# A nanobody against Lct26, change by change

The surface that this nanobody covers on Lct26, a protein from Actinomycetes, is made of short helical stretches and loops, with hydrophobic side chains set among acidic ones. All structures and outcomes here are computed, and none has been confirmed by experiment.

Target sequence: MAPTGVTRSRLHDILATHIGLEPEVVDGATDSSLADLGVDSIGLIELQKAVSDEYDTELPDEAHAWSLDQIIDHLNSTTRKAS

Starting nanobody: QVQLQESGGGLVQAGGSLRLSCAASERISSNYTMGWFRQGPGKEREFAAAILWRNGITYYADSVKGRFTISRDNDKNTVYLQMNSLKPDDTAVYYCAARADGSFVGARREEVYDYWGQGTQVTVSS

In silico complex, binder last:
């Protein structure tokens, strides 16, 4: 089975489970970056690890300054495969 | 060491509005998260809203989103909770809380907040 694309719902789950950042926080601040919401460098490393484990791809350090939508777009561009 | 004092609670009819205030004993630094929690009769204390002092970004529980607004006044060292369209289910003791960490990571959990007010009662009658 080819990998499925990264969805907002799945990334919410990863953020909540691994980082402790609840979906309501992210959805209430759609233009805010992880850094704006108070995710520090340790939190970013945890996110990078969870993404690597789940999708076998690398979330770059620049993602700290990205919104959730930008993170989703990036991951879908790097993990998406023909289905 | 921060001391928090809530005020503005009271009895209000369903559909009404109240504004709660939370005054802090010292200047709140940019590294703080401020929150409101509430505890209804026979229930556990639950998260209602939070604000990052640094940038004013807000975060709400689903149960109050669209009806409650958290805000801050740097000059008065005060956090507010404007509660509109109140329902009987909003009846609770409302607590102001402060976290010496400007982060929404874990901000729904009362364990991450270092300082607490004594609470103010809000009663919404039908």
């Amino acid at each position: 089975m080819a990998p499925t694309g990264v969805t907002r719902s799945r990334l919410h789950d990863i953020l909540a489970t691994h980082i402790g950042l609840e979906p309501e926080v992210v959805d209430g601040a759609t233009d805010s970056s992880l850094a704006d919401l108070g995710v520090d460098s340790i939190g970013l490393i945890e996110l990078q690890k969870a993404v690597s484990d789940e999708y076998d791809t690398e979330l770059p350090d620049e993602a700290h300054a990205w919104s959730l939508d930008q993170i989703i777009d990036h991951l879908n561009s790097t993990t998406r495969k023909a289905s | 060491q921060v001391q928090l004092q809530e005020s503005g609670g009271g009895l209000v009819q369903a559909g009404g509005s109240l504004r709660l205030s939370c005054a802090a004993s010292e200047r709140i630094s940019s590294n703080y998260t401020m929150g409101w929690f509430r505890q209804g009769p026979g229930k556990e204390r639950e998260f209602a809203a939070a604000i990052l002092w640094r940038n004013g970004i807000t975060y709400y529980a689903d149960s109050v989103k669209g009806r409650f607004t958290i805000s801050r006044d740097n000059d008065k060292n005060t956090v507010y909770l404007q509660m509109n369209s109140l329902k009987p289910d909003d009846t609770a003791v409302y607590y102001c809380a402060a976290r010496a960490d400007g982060s929404f990571v874990g901000a729904r959990r009362e364990e991450v907040y270092d300082y607490w007010g004594q609470g103010t009662q809000v009663t919404v009658s039908s």

Residues are numbered sequentially along each chain, without an antibody numbering scheme. Every round alters the nanobody, starting from the best design so far, and only changes that improve on that design are carried forward.

## Round 1: F104→N

F104 in CDR3 rests against target V25 and shares a backbone hydrogen bond with target L37. What happens with asparagine here?

Predicted affinity is far lower, and the complex cannot be modelled reliably. A small polar amide is probably a poor substitute for a ring in these hydrophobic surroundings.

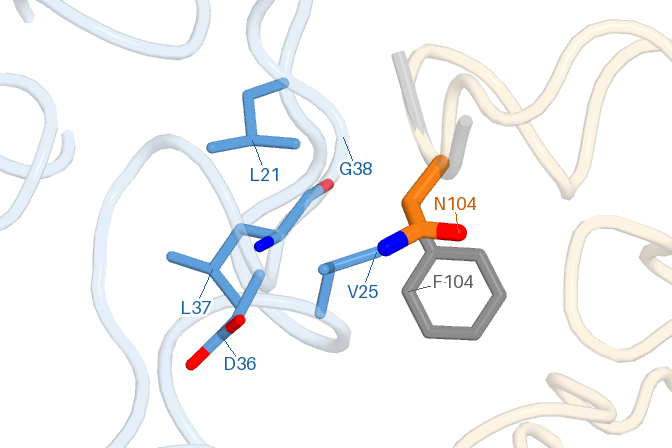
F104→N near target L21, V25 and L37, with the old side chain gray, the new one orange and target residues blue, as in all close-ups. Throughout, dashed lines are the polar contacts of just the one model drawn; the description keeps to bonds found in a majority of the models.

## Round 2: L52→I

L52 in CDR2 leans on target L37. Does it matter where its side chain branches?

The change brings a predicted gain and is kept. I52 touches the same L37, so the contacts offer no explanation, though its shape may fit more snugly.

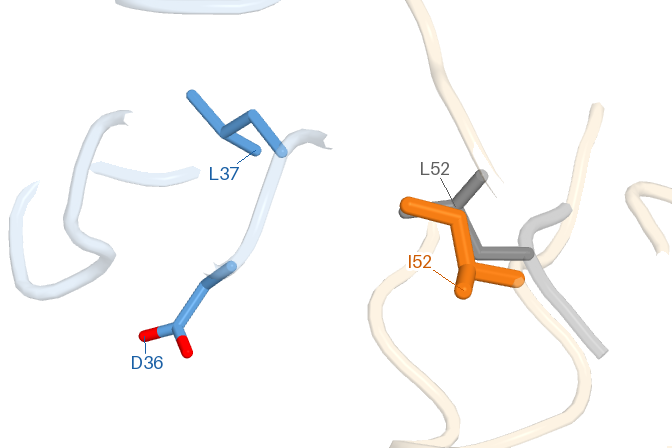
L52→I beside target D36 and L37.

## Round 3: A107→P

A107 in CDR3 makes no lasting contact with the target. How does proline fare here?

The predicted loss is large, with no dependable binding arrangement. Lost contacts cannot account for it, but proline restricts the backbone and may distort this version of the loop.

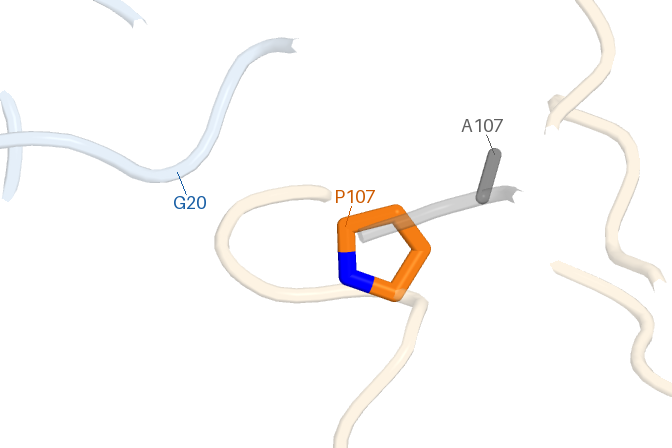
A107→P near target G20.

## Round 4: I52→Y and Y59→S

In CDR2, I52 meets target L37, while Y59 lies against target E24 and V25. What follows from enlarging the first and shrinking the second?

Predicted affinity falls steeply, and the nanobody's placement becomes uncertain. Tyrosine may crowd L37, although the two changes cannot be separated.

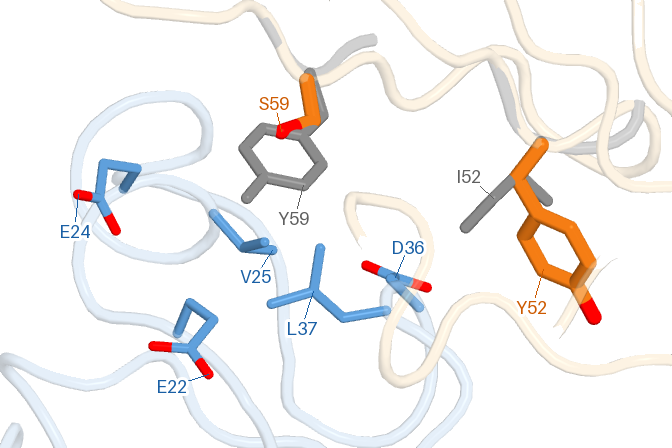
I52→Y and Y59→S laid onto the earlier pose, near target E24, V25 and L37.

## Round 5: F104→L and G106→Y

F104 contacts target V25 and L37, and G106 in CDR3 forms a backbone hydrogen bond with target G20. What do leucine and tyrosine do in their places?

Predicted affinity is higher, and both changes stay. L104 preserves the old contacts, while Y106 keeps its hydrogen bond and also settles against target I19 and G20. The extra buried surface may help, but neither change is tested alone.

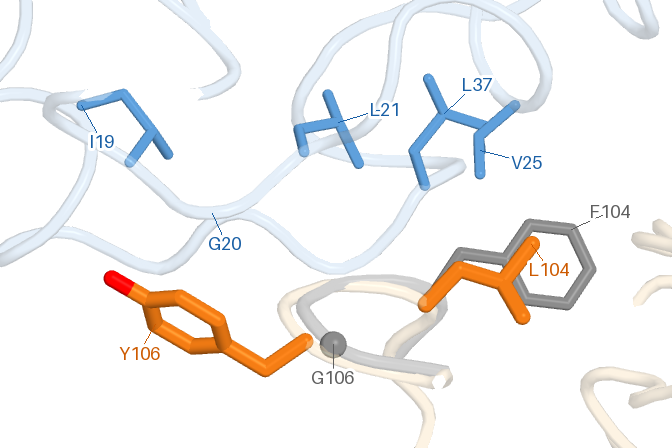
F104→L and G106→Y with target I19, G20, V25 and L37.

## Round 6: Y59→G

Y59 covers target E24 and V25. What is the effect of removing its side chain?

The result is a predicted gain, so glycine is carried forward. G59 only grazes V25, and binder I57 loses touch with target L37. However, framework D62 now meets target E24, and framework K65 forms a hydrogen bond to the E24 backbone and a salt bridge with target D27. Removing the ring seems to let the framework approach.

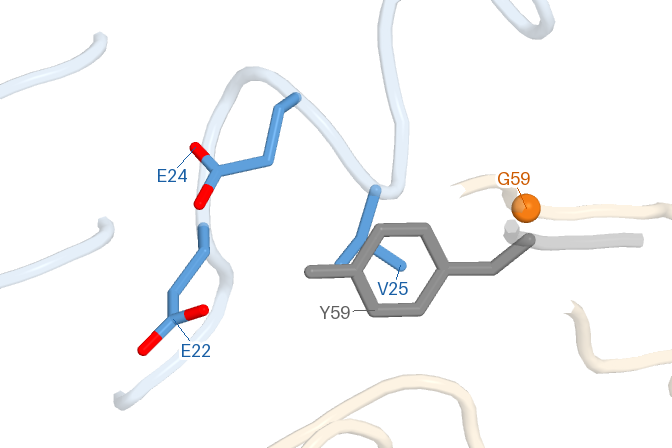
Y59→G near target E22, E24 and V25.

## Round 7: I52→T and N55→S

I52 sits against target L37, and N55 in CDR2 hydrogen-bonds to the backbone of target D36. How do two small hydroxyl-bearing residues compare?

They produce a large predicted loss and no trustworthy pose. Threonine offers less hydrophobic surface and serine has a shorter reach, so either could be responsible.

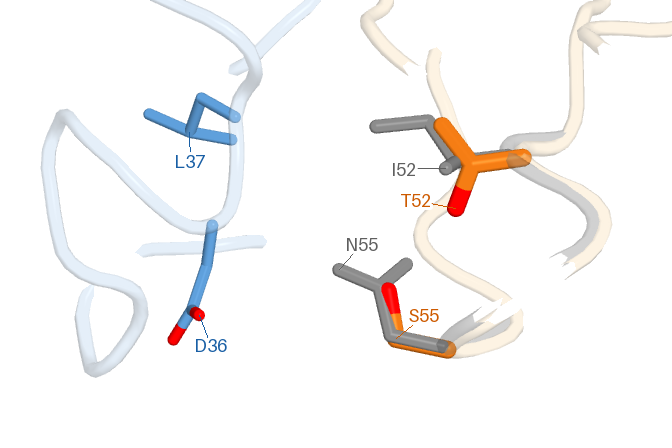
I52→T and N55→S laid onto the earlier pose, beside target D36 and L37.

## Round 8: I52→V and S103→I

I52 contacts target L37, while S103 in CDR3 nestles against target G38 and hydrogen-bonds to its backbone. What if valine and isoleucine replace them?

Predicted affinity drops sharply, leaving the binding mode unresolved. Valine may fall short of L37, and isoleucine puts bulk where a hydroxyl was. Their shares of the loss are unknown.

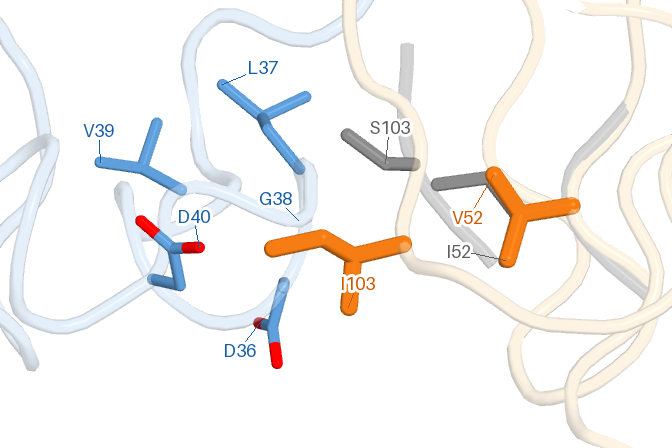
I52→V and S103→I laid onto the earlier pose, near target L37, G38 and V39.

## Round 9: Y106→N and R108→A

Y106 lies against target G20 and bonds to its backbone. R108 in CDR3 touches target E22 and V25 and forms salt bridges with E22 and E24. What does shortening both do?

Predicted affinity is lower. N106 retains only the backbone bond, and A108 merely brushes V25. Binder F47 and V105 pick up contacts with target V25 and L21 respectively, apparently too little to replace the ring and the charge.

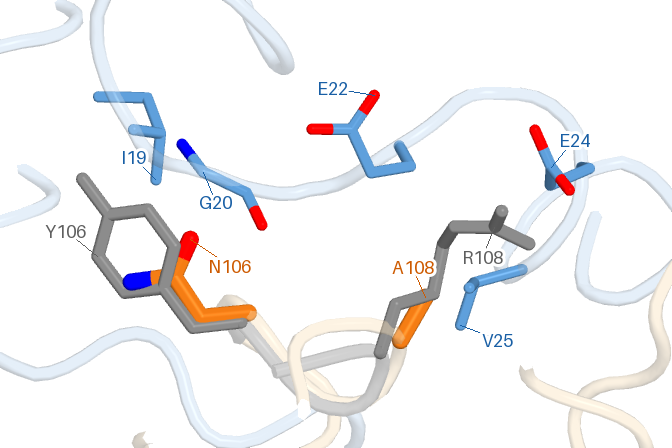
Y106→N and R108→A with target G20, E22, E24 and V25.

## Round 10: L104→E

L104 rests on target V25 and shares a backbone bond with target L37. How does an acid fare here?

A large predicted loss follows, with no convincing complex. Burying a carboxylate among hydrophobic residues is probably costly, especially on an already acidic surface.

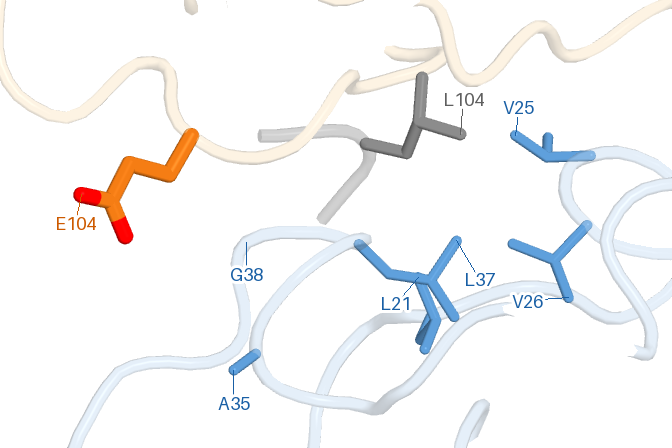
L104→E laid onto the earlier pose, among target L21, V25, V26 and L37.

## Round 11: L104→S

What if the same leucine, beside target V25 and L37, becomes a small, uncharged serine?

Predicted affinity is again far lower, and no pose is well supported. Together with asparagine and glutamate, this suggests that the site needs hydrophobic bulk, since all three could in principle make the backbone bond.

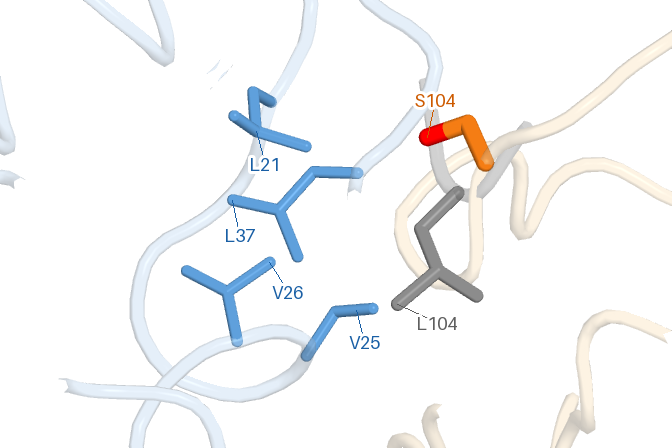
L104→S laid onto the earlier pose, among target L21, V25, V26 and L37.

## Round 12: Y106→H

Y106 touches target G20 and bonds to its backbone. How does a smaller ring compare?

Predicted affinity is essentially unchanged, so tyrosine stays. H106 keeps both interactions, and binder R108 adds a contact with target E24. Either flat ring appears able to cover the glycine.

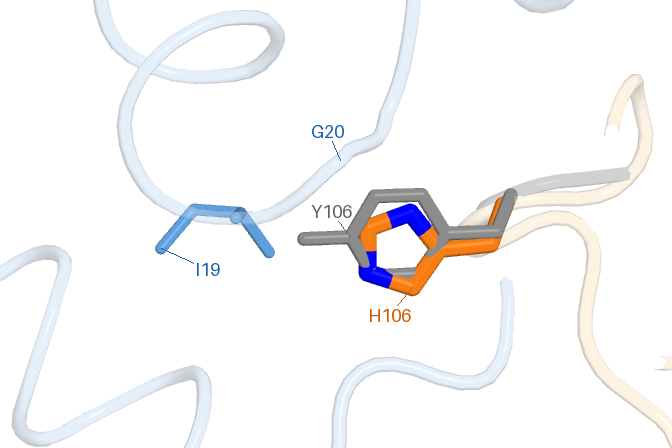
Y106→H beside target I19 and G20.

## Round 13: R108→S

R108 pairs with target E22 and E24 and touches V25. What happens when it alone becomes serine?

This gives a predicted loss. S108 scarcely reaches E22 or V25, and the salt bridges vanish. Binder D62 loses its contact with E24, while F47 gains one with V25. As with alanine, the likely cost is the missing positive charge and reach.

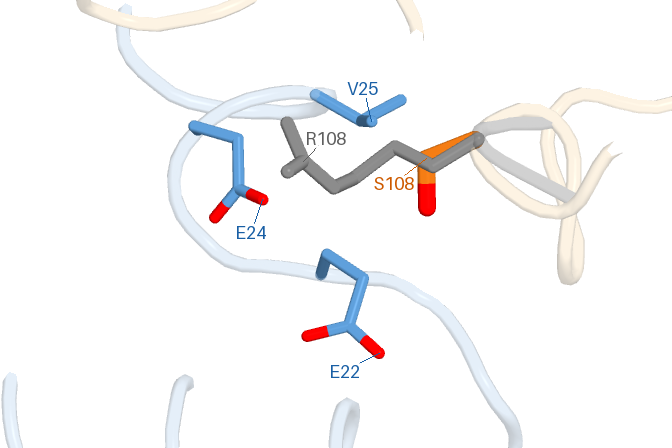
R108→S near target E22, E24 and V25.

## Round 14: N55→A and V105→I

N55 bonds to the backbone of target D36, and V105 in CDR3 touches target G20 and V39. What comes of alanine and isoleucine here?

Predicted affinity is lower. I105 additionally reaches target I19 and L21, but A55 makes no lasting contact. Binder R54 also loses its hydrogen bonds to target A35 and D36, as does S103 to target G38. These bonds plausibly outweigh the added contact, though neither change is isolated.

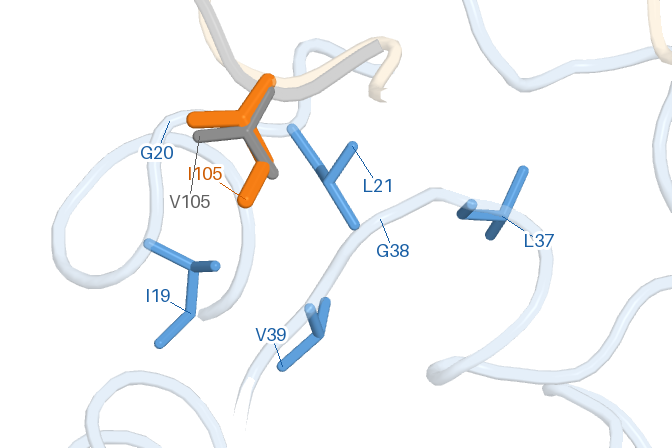
V105→I among target I19, G20, L21 and V39.

## Round 15: T58→N and L104→K

T58 in CDR2 just skims target V25, while L104 contacts V25 and L37. How do asparagine and lysine fare?

The predicted loss is large, and the docking becomes unreliable. Lysine beside hydrophobic residues is the likelier cause, given the other polar replacements at 104, but N58 may contribute.

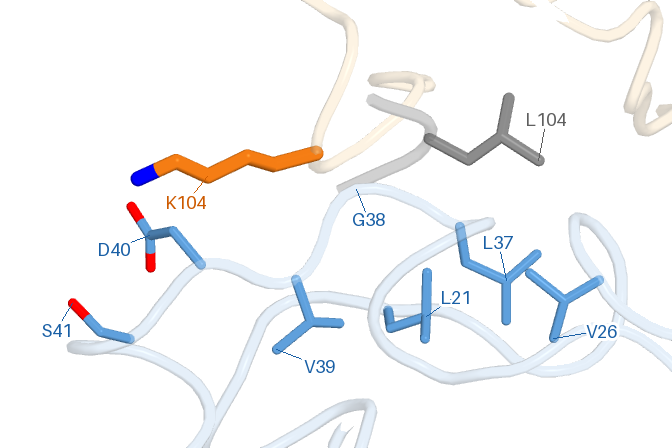
L104→K laid onto the earlier pose, near target L21, V26 and L37.

## Round 16: A107→P and E110→L

In CDR3, A107 now lightly touches target V25, and E110 has no lasting target contact. What do proline and leucine do together?

Predicted affinity is higher, and both are kept. P107 only brushes target G20, E22 and V25, and L110 stays out of contact. Elsewhere, binder F47 meets target V25, Y60 bonds to the V25 backbone and I57 regains target L37. Binder L104 leaves V25, and D62 moves away from the like charge of target E24.

The benefit therefore looks indirect, perhaps through loop shape or reduced negative charge. Proline's contrast with round 3 could reflect L110 or the changes adopted in between.

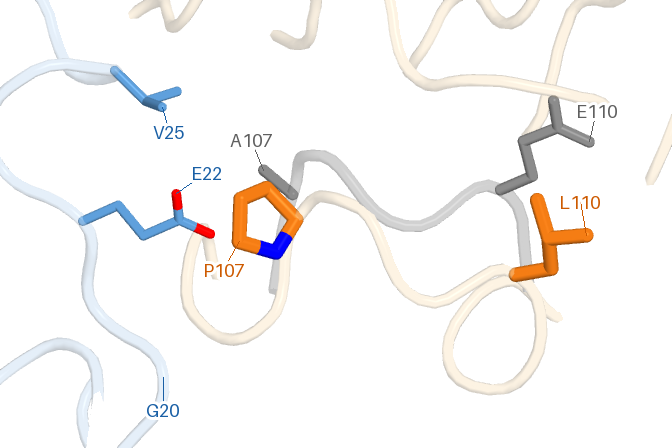
A107→P and E110→L, with target G20, E22 and V25.

## Round 17: I52→H and G59→I

I52 leans on target L37, and G59 is only just in touch with target V25 and V26. What do histidine and isoleucine bring?

Predicted affinity is far lower. H52 loses L37, I59 presses on target E24 and V25, and the pose shifts. Binder I57 picks up target V25, G28 and A29, while F47 loses V25 and R54 loses its bonds to target A35 and D36. Either change could be displacing CDR2.

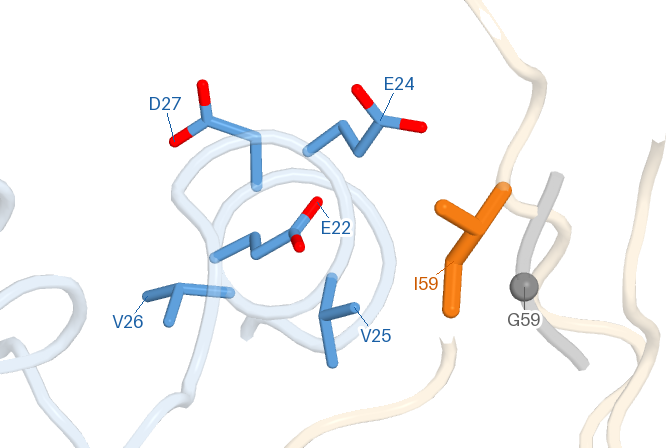
G59→I near target E24, V25 and V26.

## Round 18: I52→V and T58→H

I52 contacts target L37, and T58 now hydrogen-bonds with target D27, including a backbone-to-backbone bond. How do valine and histidine compare?

The pair brings a large predicted loss. V52 no longer holds L37, and H58 gives up D27, only grazing target V25. Binder F47 and Y60 lose V25, L104 slides from target V26 to V25, and D62 again nears the like-charged target E24. Both changes remove contacts, so both may contribute.

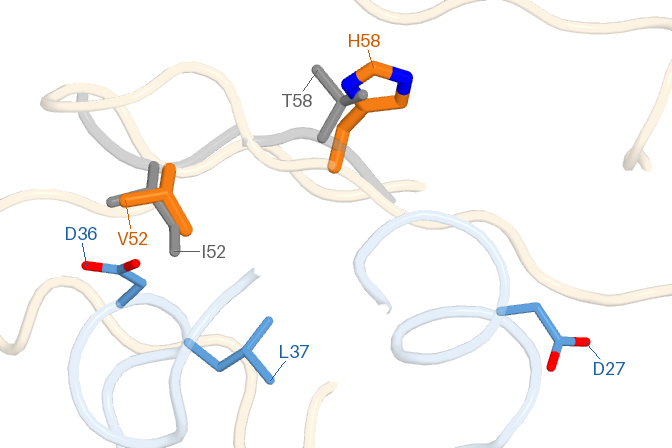
I52→V and T58→H with target D27, D36 and L37.

## The resulting design

The best design comes from round 16 and carries L52→I, Y59→G, F104→L, G106→Y, A107→P and E110→L. Its predicted affinity is far higher than the starting nanobody's, and its interface is modelled with confidence.

Final sequence: QVQLQESGGGLVQAGGSLRLSCAASERISSNYTMGWFRQGPGKEREFAAAIIWRNGITGYADSVKGRFTISRDNDKNTVYLQMNSLKPDDTAVYYCAARADGSLVYPRRLEVYDYWGQGTQVTVSS

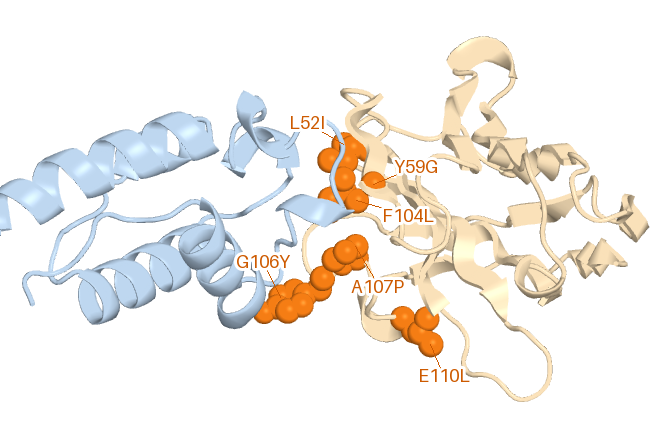
The whole final complex, with the target pale blue, the nanobody pale orange and the side chains that differ from the start as orange spheres.

## What Lct26 wants from a binder

The predictions favor hydrophobic side chains against the target's L21, V25, V26 and L37. Binder position 104 suits leucine or phenylalanine, and isoleucine at 52 is preferred to leucine. A ring at 106, tyrosine or histidine, covers target G20, while arginine at 108 pairs with target E22.

Hydrogen bonds run from binder R54 and N55 to the target backbone around D36, from S103 to G38 and from T58 to D27. Glycine at 59 appears to let the framework close in, and proline at 107 is favored only in the later design, alongside L110.

The predictions argue against polar or charged residues at 104 and short, neutral ones at 108. Replacing I52 also calls for caution, since every variant that does so shows a large predicted loss, although each carries a second change.